Sequence changes in an antibody Fv directed at a clostridial PD(D/E)XK endonuclease domain-containing protein

A helical methionine, offering both its side chain and its backbone to the antibody, marked the site on this PD(D/E)XK endonuclease domain-containing protein from Clostridia. Beside it lay a hydrophobic patch and a strand with accessible backbone groups. All structures and binding outcomes described here were predictions, with no experimental measurements behind them.

Target: MSSNINFNTENEMINEARHILSGMGITSFLGVPCFSRCIDLVLSIDNKLIAIEFKLHDWRRGMIQAEHHLVAVDFSYVCLPAKSVTEKMQNMFVKSDVGLMMFTVNGKSPFKIIFPAKPSKKKWDIGERWLRKALETGVAR

Starting design: VH: EVQLVQSGAEVKKPGSSVKVSCKASGYTFTIYDMHWVRQAPGQGLEWIGEIAPYNGGTKYNQKFKDRATLTVDKSTSTAYMELSSLRSEDTAVYYCARDLQFADEFGLAVWGQGTLVTVSS VL: DIQMTQSPSSVSASVGDRVTITCKASQSIEFWLAWYQQKPGKSPKLLIYKADFLGSGVPSRFSDSGSGTDFTLTISSLQPEDFATYFCQQSYSDSWTFGGGTKVEIK

Co-folded model of the target and the binder:
């Protein structure tokens, strides 16, 4: 492993993230349907639902997508490959309920939270129950 | 309910070793890093190091690197801190504390009750 | 290591007073600062993390400001239960460090 992993596709990054999460004992759910959209990855940690949207570069589009997931999850994140945080990113994420994490492989923590997500203010009970049922039935891969 | 319960107080002679345990409950042990922090009587807080239970990876304060050993036992959800070659200045309360910032728990939000280690001749 | 310098080392104040504690880092730590409260005989309690977020159950009279190297913890209206020692801590580097602490004493 190196501190500067380059991914050619989002799926490569997602697959590596799932590998690390599995080693941590965390079950992850891939491609979870959420109304008319898909969540790249959903985690259930200590009874909280966490959505993660992976991007190689376009953190702005990632934020928009991650914002949509807040109707069904407790916390929503954009995950980027490890890189420097720009002033523009700082300004946008500080104001947002969506968090930012960096995927790192060369530390003792495989994920680094840059900006913590805030608890969803728009989580909808029906949406959450639908999502939890989808996770229970194994619809997501 | 998340809890970190540490082993009881210890009295040690100079030159010996101590091993403090920290039993975790109420959460998935492998997804949270465990930190160790000490506080000498009347003094501030001093970070010793951290361990990632999922792979055993460690980081140490350079001051302790040659004397401290952090380990975990995943089957019992217990973290351990061993400090060797004890000196009187190692007299302190030793804390374990949990770190992971996925949800609304950030920084060292959950602490053990502390373990007093007294080193005297 | 990143050195965290806290001031003042102690302060005496009355209930209702505004109390300000400063913390300076020897190099930029961006937003990676936390504040802890510790009462005699107790474990530290996380108050504020990432220089802006309140810990669970922490009253809104606690606030933080700053980034980079200069940070401030403010208690807007001191209460009797706020008598404690306060520590800052950086988590920017691989080796975490704490400030020396500030003891807040109620007159």
């Amino acid at each position: 492993m190196s501190s500067n992993i380059n991914f050619n596709t989002e799926n490569e990054m997602i697959n590596e993230a799932r590998h690390i999460l599995s080693g941590m004992g965390i079950t992850s759910f891939l491609g979870v349907p959420c109304f008319s959209r898909c969540i790249d990855l959903v985690l259930s940690i200590d009874n909280k639902l966490i959505a993660i949207e992976f991007k190689l570069h376009d953190w702005r589009r990632g934020m928009i997508q991650a914002e949509h997931h807040l109707v069904a999850v407790d916390f929503s994140y954009v995950c980027l490959p490890a890189k420097s945080v720009t002033e523009k990113m700082q300004n946008m994420f500080v104001k947002s309920d969506v968090g930012l994490m960096m995927f790192t492989v060369n530390g003792k923590s495989p994920f680094k939270i840059i900006f913590p997500a805030k608890p969803s203010k728009k989580k909808w009970d029906i949406g959450e129950r639908w999502l939890r049922k989808a996770l229970e039935t194994g619809v997501a891969r | 309910e998340v809890q970190l319960v540490q082993s009881g107080a210890e009295v040690k002679k100079p030159g010996s070793s101590v091993k403090v345990s920290c039993k975790a409950s109420g959460y998935t042990f492998t997804i949270y890093d465990m930190h160790w922090v000490r506080q000498a009587p009347g003094q501030g807080l001093e970070w010793i190091g951290e361990i990632a239970p999922y792979n055993g990876g460690t980081k140490y304060n350079q001051k302790f690197k040659d004397r401290a050993t952090l380990t975990v036992d995943k089957s019992t959800s217990t973290a351990y801190m061993e400090l060797s070659s004890l000196r009187s200045e190692d007299t302190a309360v030793y804390y374990c504390a949990r770190d992971l910032q996925f949800a609304d728990e950030f920084g060292l939000a959950v602490w053990g009750q502390g373990t007093l280690v007294t080193v005297s001749s | 290591d990143i050195q965290m310098t806290q001031s003042p080392s102690s302060v005496s104040a009355s209930v209702g007073d505004r109390v300000t504690i400063t913390c300076k880092a020897s190099q930029s730590i961006e937003f990676w600062l936390a504040w802890y409260q510790q009462k005699p005989g107790k474990s530290p309690k996380l108050l504020i993390y990432k220089a802006d977020f309140l810990g669970s159950g922490v009253p809104s009279r606690f606030s933080d400001s700053g980034s980079g190297t200069d940070f401030t913890l403010t208690i807007s209206s001191l209460q009797p239960e706020d008598f404690a020692t306060y520590f800052c801590q950086q988590s920017y580097s691989d080796s975490w460090t704490f400030g020396g602490g500030t003891k807040v004493e109620i007159k």

Antibody residues carry the prefix H: (heavy) or L: (light), and target residues carry none. Numbering is sequential along each chain. Each mutant was made from, and compared with, the best design so far, called the baseline.

In the starting model, H:Phe102 in CDR-H3 rested on Leu43, Ile45 and Phe111. H:Thr30 and H:Tyr54 engaged Met24, H:Tyr32 hydrogen-bonded to Asp46, and the light chain lay along the stretch from Lys112 to Lys118.

(1) H:Ile31Thr with H:Gln101Gly was disfavored by the calculation. H:Ile31 in CDR-H1 had packed against Ile26 and Ile45, while H:Gln101 in CDR-H3 had only grazed Tyr77 and Ile113. The mutant could not be placed reliably on the target. Lost hydrophobic contact or a loop loosened by glycine may have been responsible, but the two were not separated. The starting design remained the baseline.

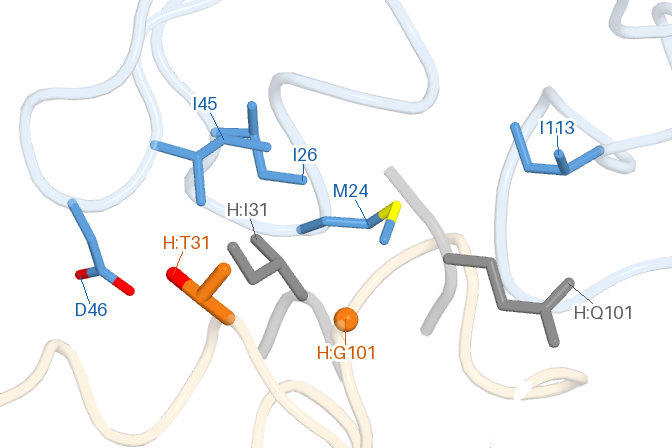
H:Ile31Thr and H:Gln101Gly near Met24, Ile26, Ile45, Asp46 and Ile113, with old side chains gray, new ones orange and target residues blue. Throughout, dashed lines are the polar contacts of just the one model drawn; the discussion ignores those that don't recur across predictions.

(2) H:Asp104Phe with L:Phe53Asn was favored, and both changes were kept. The CDR-H3 aspartate had made no lasting contact, whereas phenylalanine lay against Ile45, Lys48, Ile50 and Phe75, a largely nonpolar surface suited to a ring. H:Leu100 also reached Ile45 and the H:Ala103 backbone bonded to Tyr77, although H:Phe102 left Leu43. In CDR-L2, packing on Pro116 and Lys118 dwindled to a light touch on Lys118. The heavy-chain gains plausibly outweighed these losses.

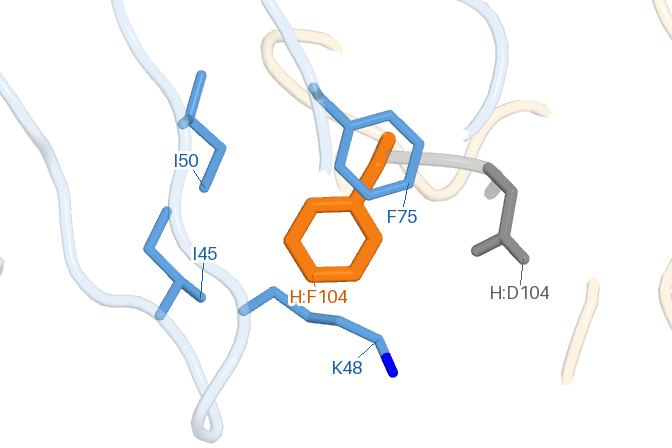
H:Asp104Phe with Ile45, Lys48, Ile50 and Phe75.

(3) H:Ile31Thr, H:Glu105Lys and L:Glu30Asp were favored together and gave the next baseline. H:Thr31 gave up Ile45 but kept Ile26, and it hydrogen-bonded to the Met24 backbone through both main chain and side chain. Nearby, H:Thr28 settled on Gly25 and H:Thr30 on Met24, while the new H:Leu100 contact and the bond to Tyr77 disappeared. H:Lys105 brushed Ser109 and Lys112, where glutamate had made no steady contact; light-chain position 30 stayed unengaged. Threonine, able both to pack and to hydrogen-bond, seemed suited to this helix end. Its opposite outcome in mutant 1 suggested that the accompanying changes mattered.

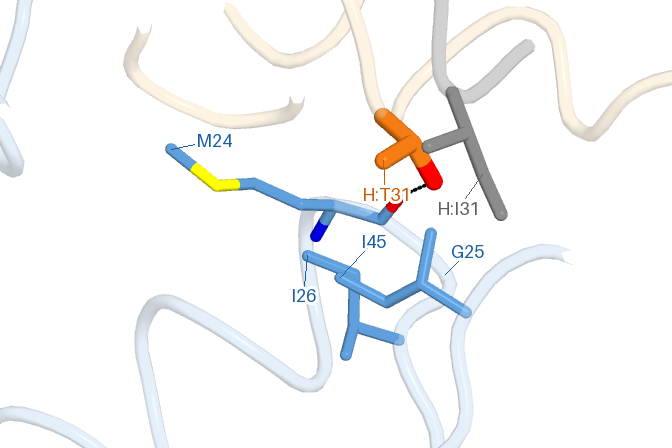
H:Ile31Thr with Met24, Gly25, Ile26 and Ile45.

(4) H:Thr30Trp with H:Ala103Phe was strongly disfavored. H:Thr30 had packed against Met24 and bonded to its backbone. H:Ala103 had fitted against Phe111 and Ile113, pairing its backbone with that of Ile113. No dependable pose emerged, perhaps because these close approaches left no room for large rings.

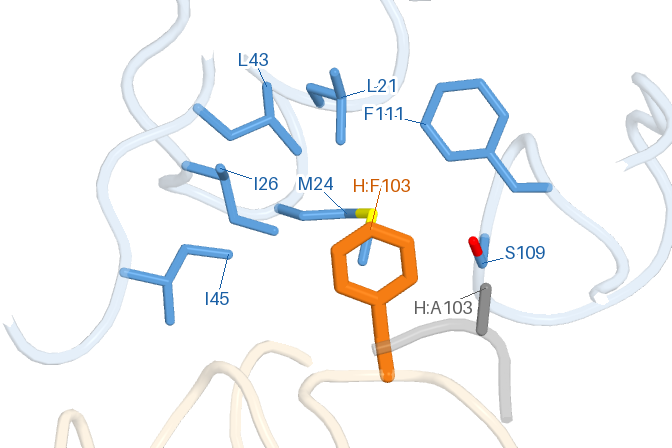
H:Ala103Phe with Leu21, Met24, Ile26, Leu43, Ile45 and Phe111.

(5) The combination of H:Thr30Phe, H:Thr31Ile, H:Phe102Asn and L:Lys50Val was also heavily disfavored, and its placement was uncertain. H:Phe102 had nestled among Leu21, Met24, Ile26, Ile45, Met101 and Phe111, a hydrophobic pocket that polar asparagine would probably fill poorly. Also removed were both hydroxyls directed at Met24 and the lysine that had bonded to the Ile114 backbone. Any of these losses could have contributed.

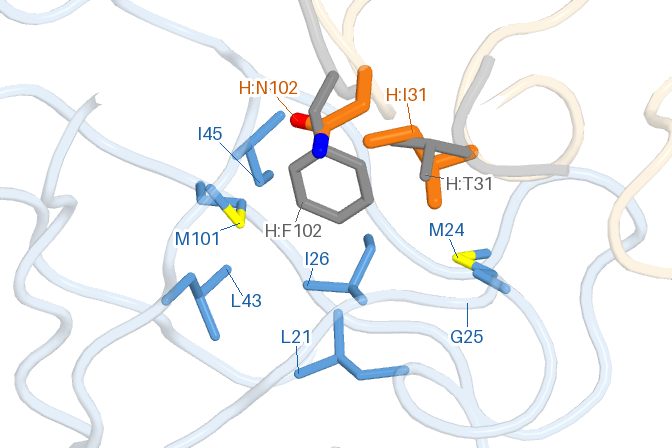
H:Phe102Asn and H:Thr31Ile, superimposed on the baseline pose, with Leu21, Met24, Ile26, Ile45 and Met101.

(6) H:Gln101Met alone was strongly disfavored by the calculation. Glutamine had skimmed Tyr77 and Ile113, whereas methionine packed against Phe75. Some contacts appeared elsewhere, including H:Phe104 on Tyr77, but H:Phe102 lost Met24, and H:Ala103 lost both its packing and its backbone bond with Ile113. The new hydrophobic contact apparently drew CDR-H3 away from more valuable ones.

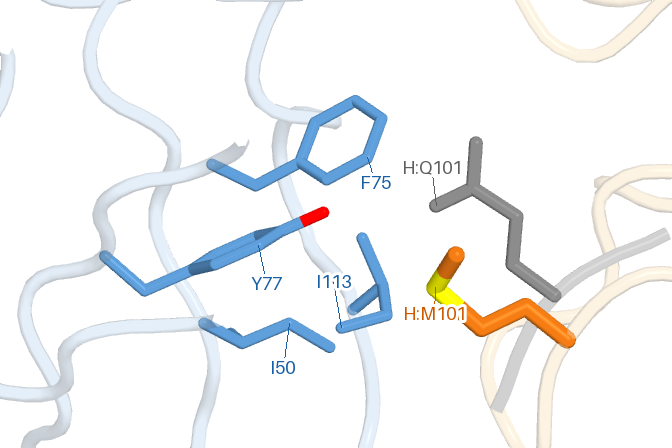
H:Gln101Met with Ile50, Phe75, Tyr77 and Ile113.

(7) A mutant carrying H:Thr31Ile, H:Ala103Gly and H:Leu108Val was disfavored by a wide margin. Isoleucine regained Ile45 but forfeited both hydrogen bonds to Met24. Glycine preserved the backbone bond to Ile113, yet lacked the methyl group that had touched Phe111 and Ile113. Heavy-chain position 108 had no steady contact in either form. New hydrogen bonds from H:Thr28 to Asp46 and from H:Gln101 to Tyr77 evidently did not compensate.

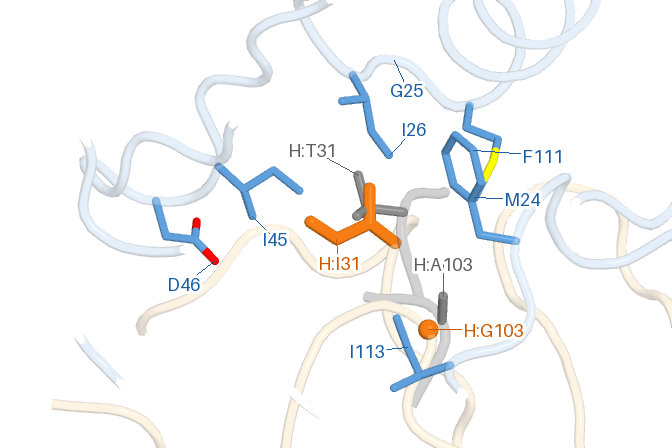
H:Thr31Ile and H:Ala103Gly with Met24, Ile26, Ile45, Phe111 and Ile113.

(8) H:Asn55Ser, H:Leu100Ile, H:Ala103Gly and L:Asp30Ile were strongly disfavored as a set, and no reliable complex was obtained. Of the replaced residues, only H:Ala103 had been firmly engaged; H:Asn55 had grazed Lys108, and the others had lacked stable contacts. Losing the alanine was a plausible cause, though again it was not isolated.

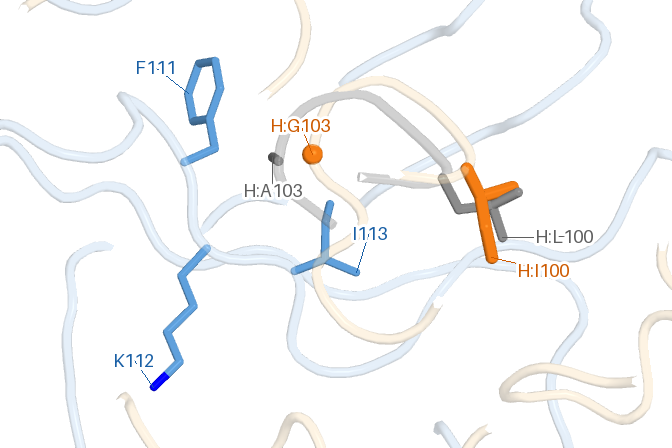
H:Ala103Gly and H:Leu100Ile with Phe111, Lys112 and Ile113.

(9) H:Phe104Ser was favored by the calculation and entered the baseline. By this stage the ring lay on Ile113 and Pro116, away from the patch it had occupied in mutant 2. Serine made no persistent contact, so the contacts did not explain the gain. A small, neutral side chain may have eased crowding in the loop.

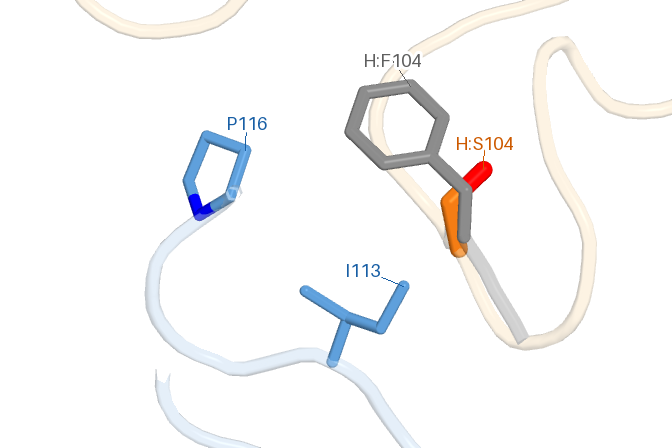
H:Phe104Ser with Ile113 and Pro116.

(10) L:Phe31Gly was essentially neutral, and the baseline was retained. This CDR-L1 ring had leaned on Gln90 and Phe115, and glycine kept neither contact. That packing therefore seemed to add little to predicted binding.

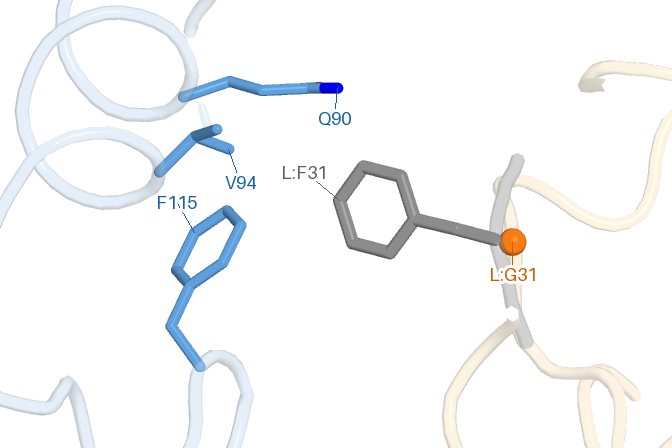
L:Phe31Gly with Gln90, Val94 and Phe115.

(11) H:Tyr54Trp with L:Phe31Ser was neither favored nor disfavored, and was not adopted. In CDR-H2, tryptophan kept the tyrosine's contacts with Ile20, Gly23 and Met24 and added Pro110, while H:Lys59 reached Lys108. Serine, like glycine before it, lost Gln90 and Phe115. The helix surface appeared to accept either aromatic residue, with no evident benefit from the larger.

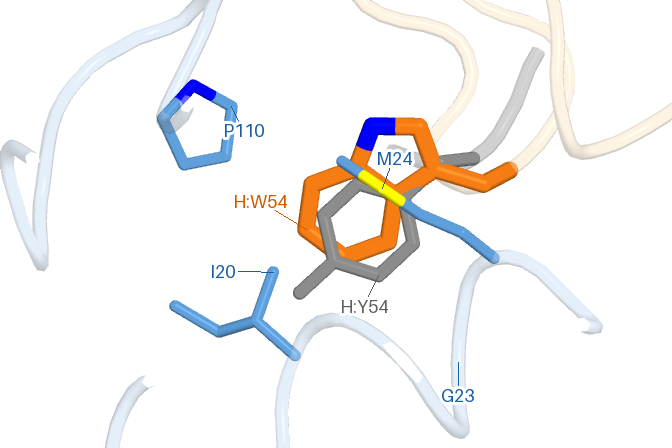
H:Tyr54Trp with Ile20, Gly23, Met24 and Pro110.

(12) With H:Ala103Ile, H:Phe106Trp and L:Phe31Tyr, the design was sharply disfavored. The antibody shifted on the target. Isoleucine touched Met101 and Ile113 but lacked the alanine's backbone bond and Phe111 contact. H:Phe106 had covered Ile113 and Pro116, whereas tryptophan merely skimmed Phe75 and Ala117. L:Tyr31 lost Gln90 and Phe115, and H:Phe102 lost Phe111. Added bulk in CDR-H3 probably disturbed its alignment with the strand.

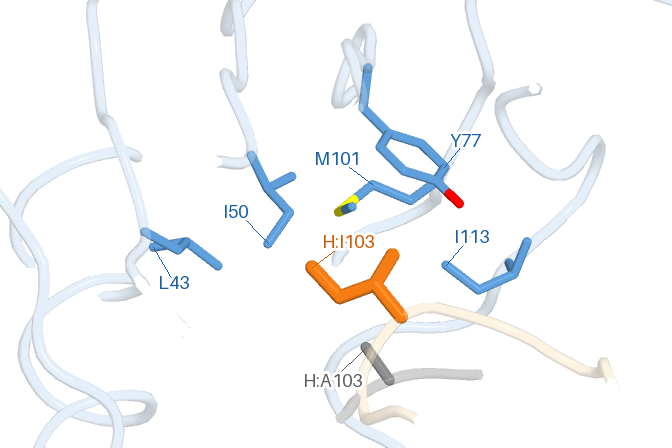
H:Ala103Ile, with the baseline superimposed on the mutant pose, beside Leu43, Ile50, Tyr77, Met101 and Ile113.

(13) H:Tyr32Leu, H:Asp33Gly, H:Ala103Lys and H:Phe106Tyr gave a strongly disfavored mutant with no trustworthy pose. Leucine could not reproduce the tyrosine's hydrogen bond to Asp46, and lysine put a long, charged chain where a methyl had met Phe111 and Ile113. H:Asp33 had only brushed Ser109, while H:Phe106 had covered nonpolar Ile113 and Pro116. The individual effects remained unresolved.

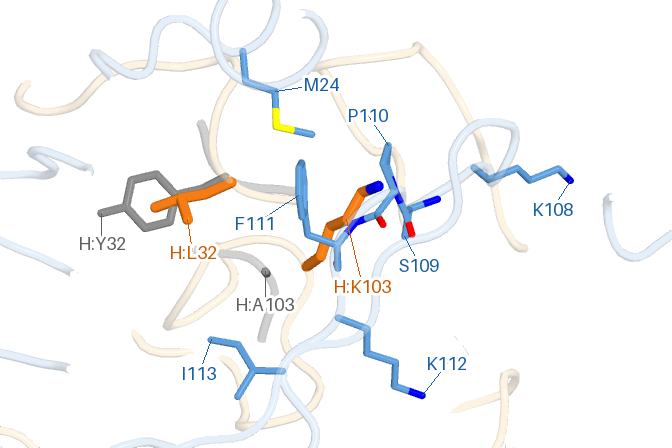
H:Ala103Lys and H:Tyr32Leu, superimposed on the baseline pose, with Met24 and Lys108 through Ile113.

(14) H:Asp99Asn, H:Gln101Met, H:Ala109Gly and L:Phe31Gly were jointly favored and were kept. Methionine packed against Ile113, replacing the glutamine's glancing contacts with Tyr77, Ile113 and Pro116. Heavy-chain positions 99 and 109 had no steady target contact before or after, and L:Gly31 again shed Gln90 and Phe115. The contrast with mutant 6, where methionine went to Phe75, suggested that its effect depended on the surrounding loop, which now held H:Asn99, H:Ser104 and H:Gly109.

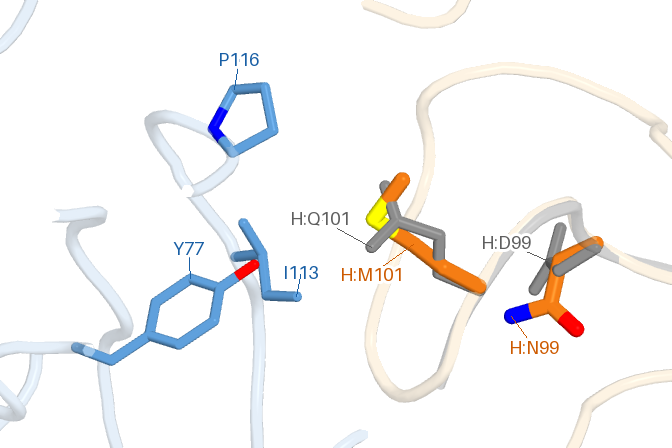
H:Gln101Met and H:Asp99Asn with Tyr77, Ile113 and Pro116.

Mutant 14 was the best design overall and was strongly favored over the start. It carried H:Ile31Thr, H:Asp99Asn, H:Gln101Met, H:Asp104Ser, H:Glu105Lys, H:Ala109Gly, L:Glu30Asp, L:Phe31Gly and L:Phe53Asn, and its interface was predicted with confidence.

Final design: VH: EVQLVQSGAEVKKPGSSVKVSCKASGYTFTTYDMHWVRQAPGQGLEWIGEIAPYNGGTKYNQKFKDRATLTVDKSTSTAYMELSSLRSEDTAVYYCARNLMFASKFGLGVWGQGTLVTVSS VL: DIQMTQSPSSVSASVGDRVTITCKASQSIDGWLAWYQQKPGKSPKLLIYKADNLGSGVPSRFSDSGSGTDFTLTISSLQPEDFATYFCQQSYSDSWTFGGGTKVEIK

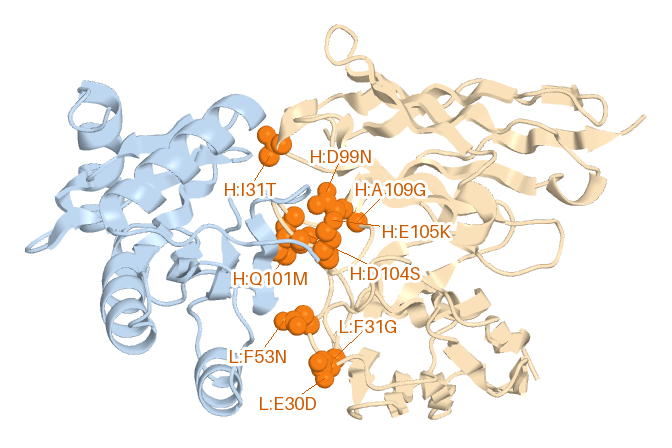
The final complex, with the target pale blue, the antibody pale orange and side chains differing from the start as orange spheres.

Overall, the predictions favored a binder that engaged three features of this target. At the helix end, the small hydroxyl-bearing H:Thr30 and H:Thr31 bonded to the Met24 backbone, flanked by an aromatic residue at H:54 and by H:Tyr32 bonding to Asp46. In the hydrophobic pocket sat the ring of H:Phe102. Along the strand, H:Ala103 supplied a methyl group and a backbone bond to Ile113, supported by packing from H:Phe106 and L:Trp32 and by the bond from L:Lys50 to the Ile114 backbone. Rings at H:104 and L:31 were dispensable, and methionine at H:101 was favored in only one of two contexts. The predictions argued against aromatic bulk at H:30, a polar residue at H:102, and either shrinking or enlarging H:Ala103, although each of these was tested only alongside other changes.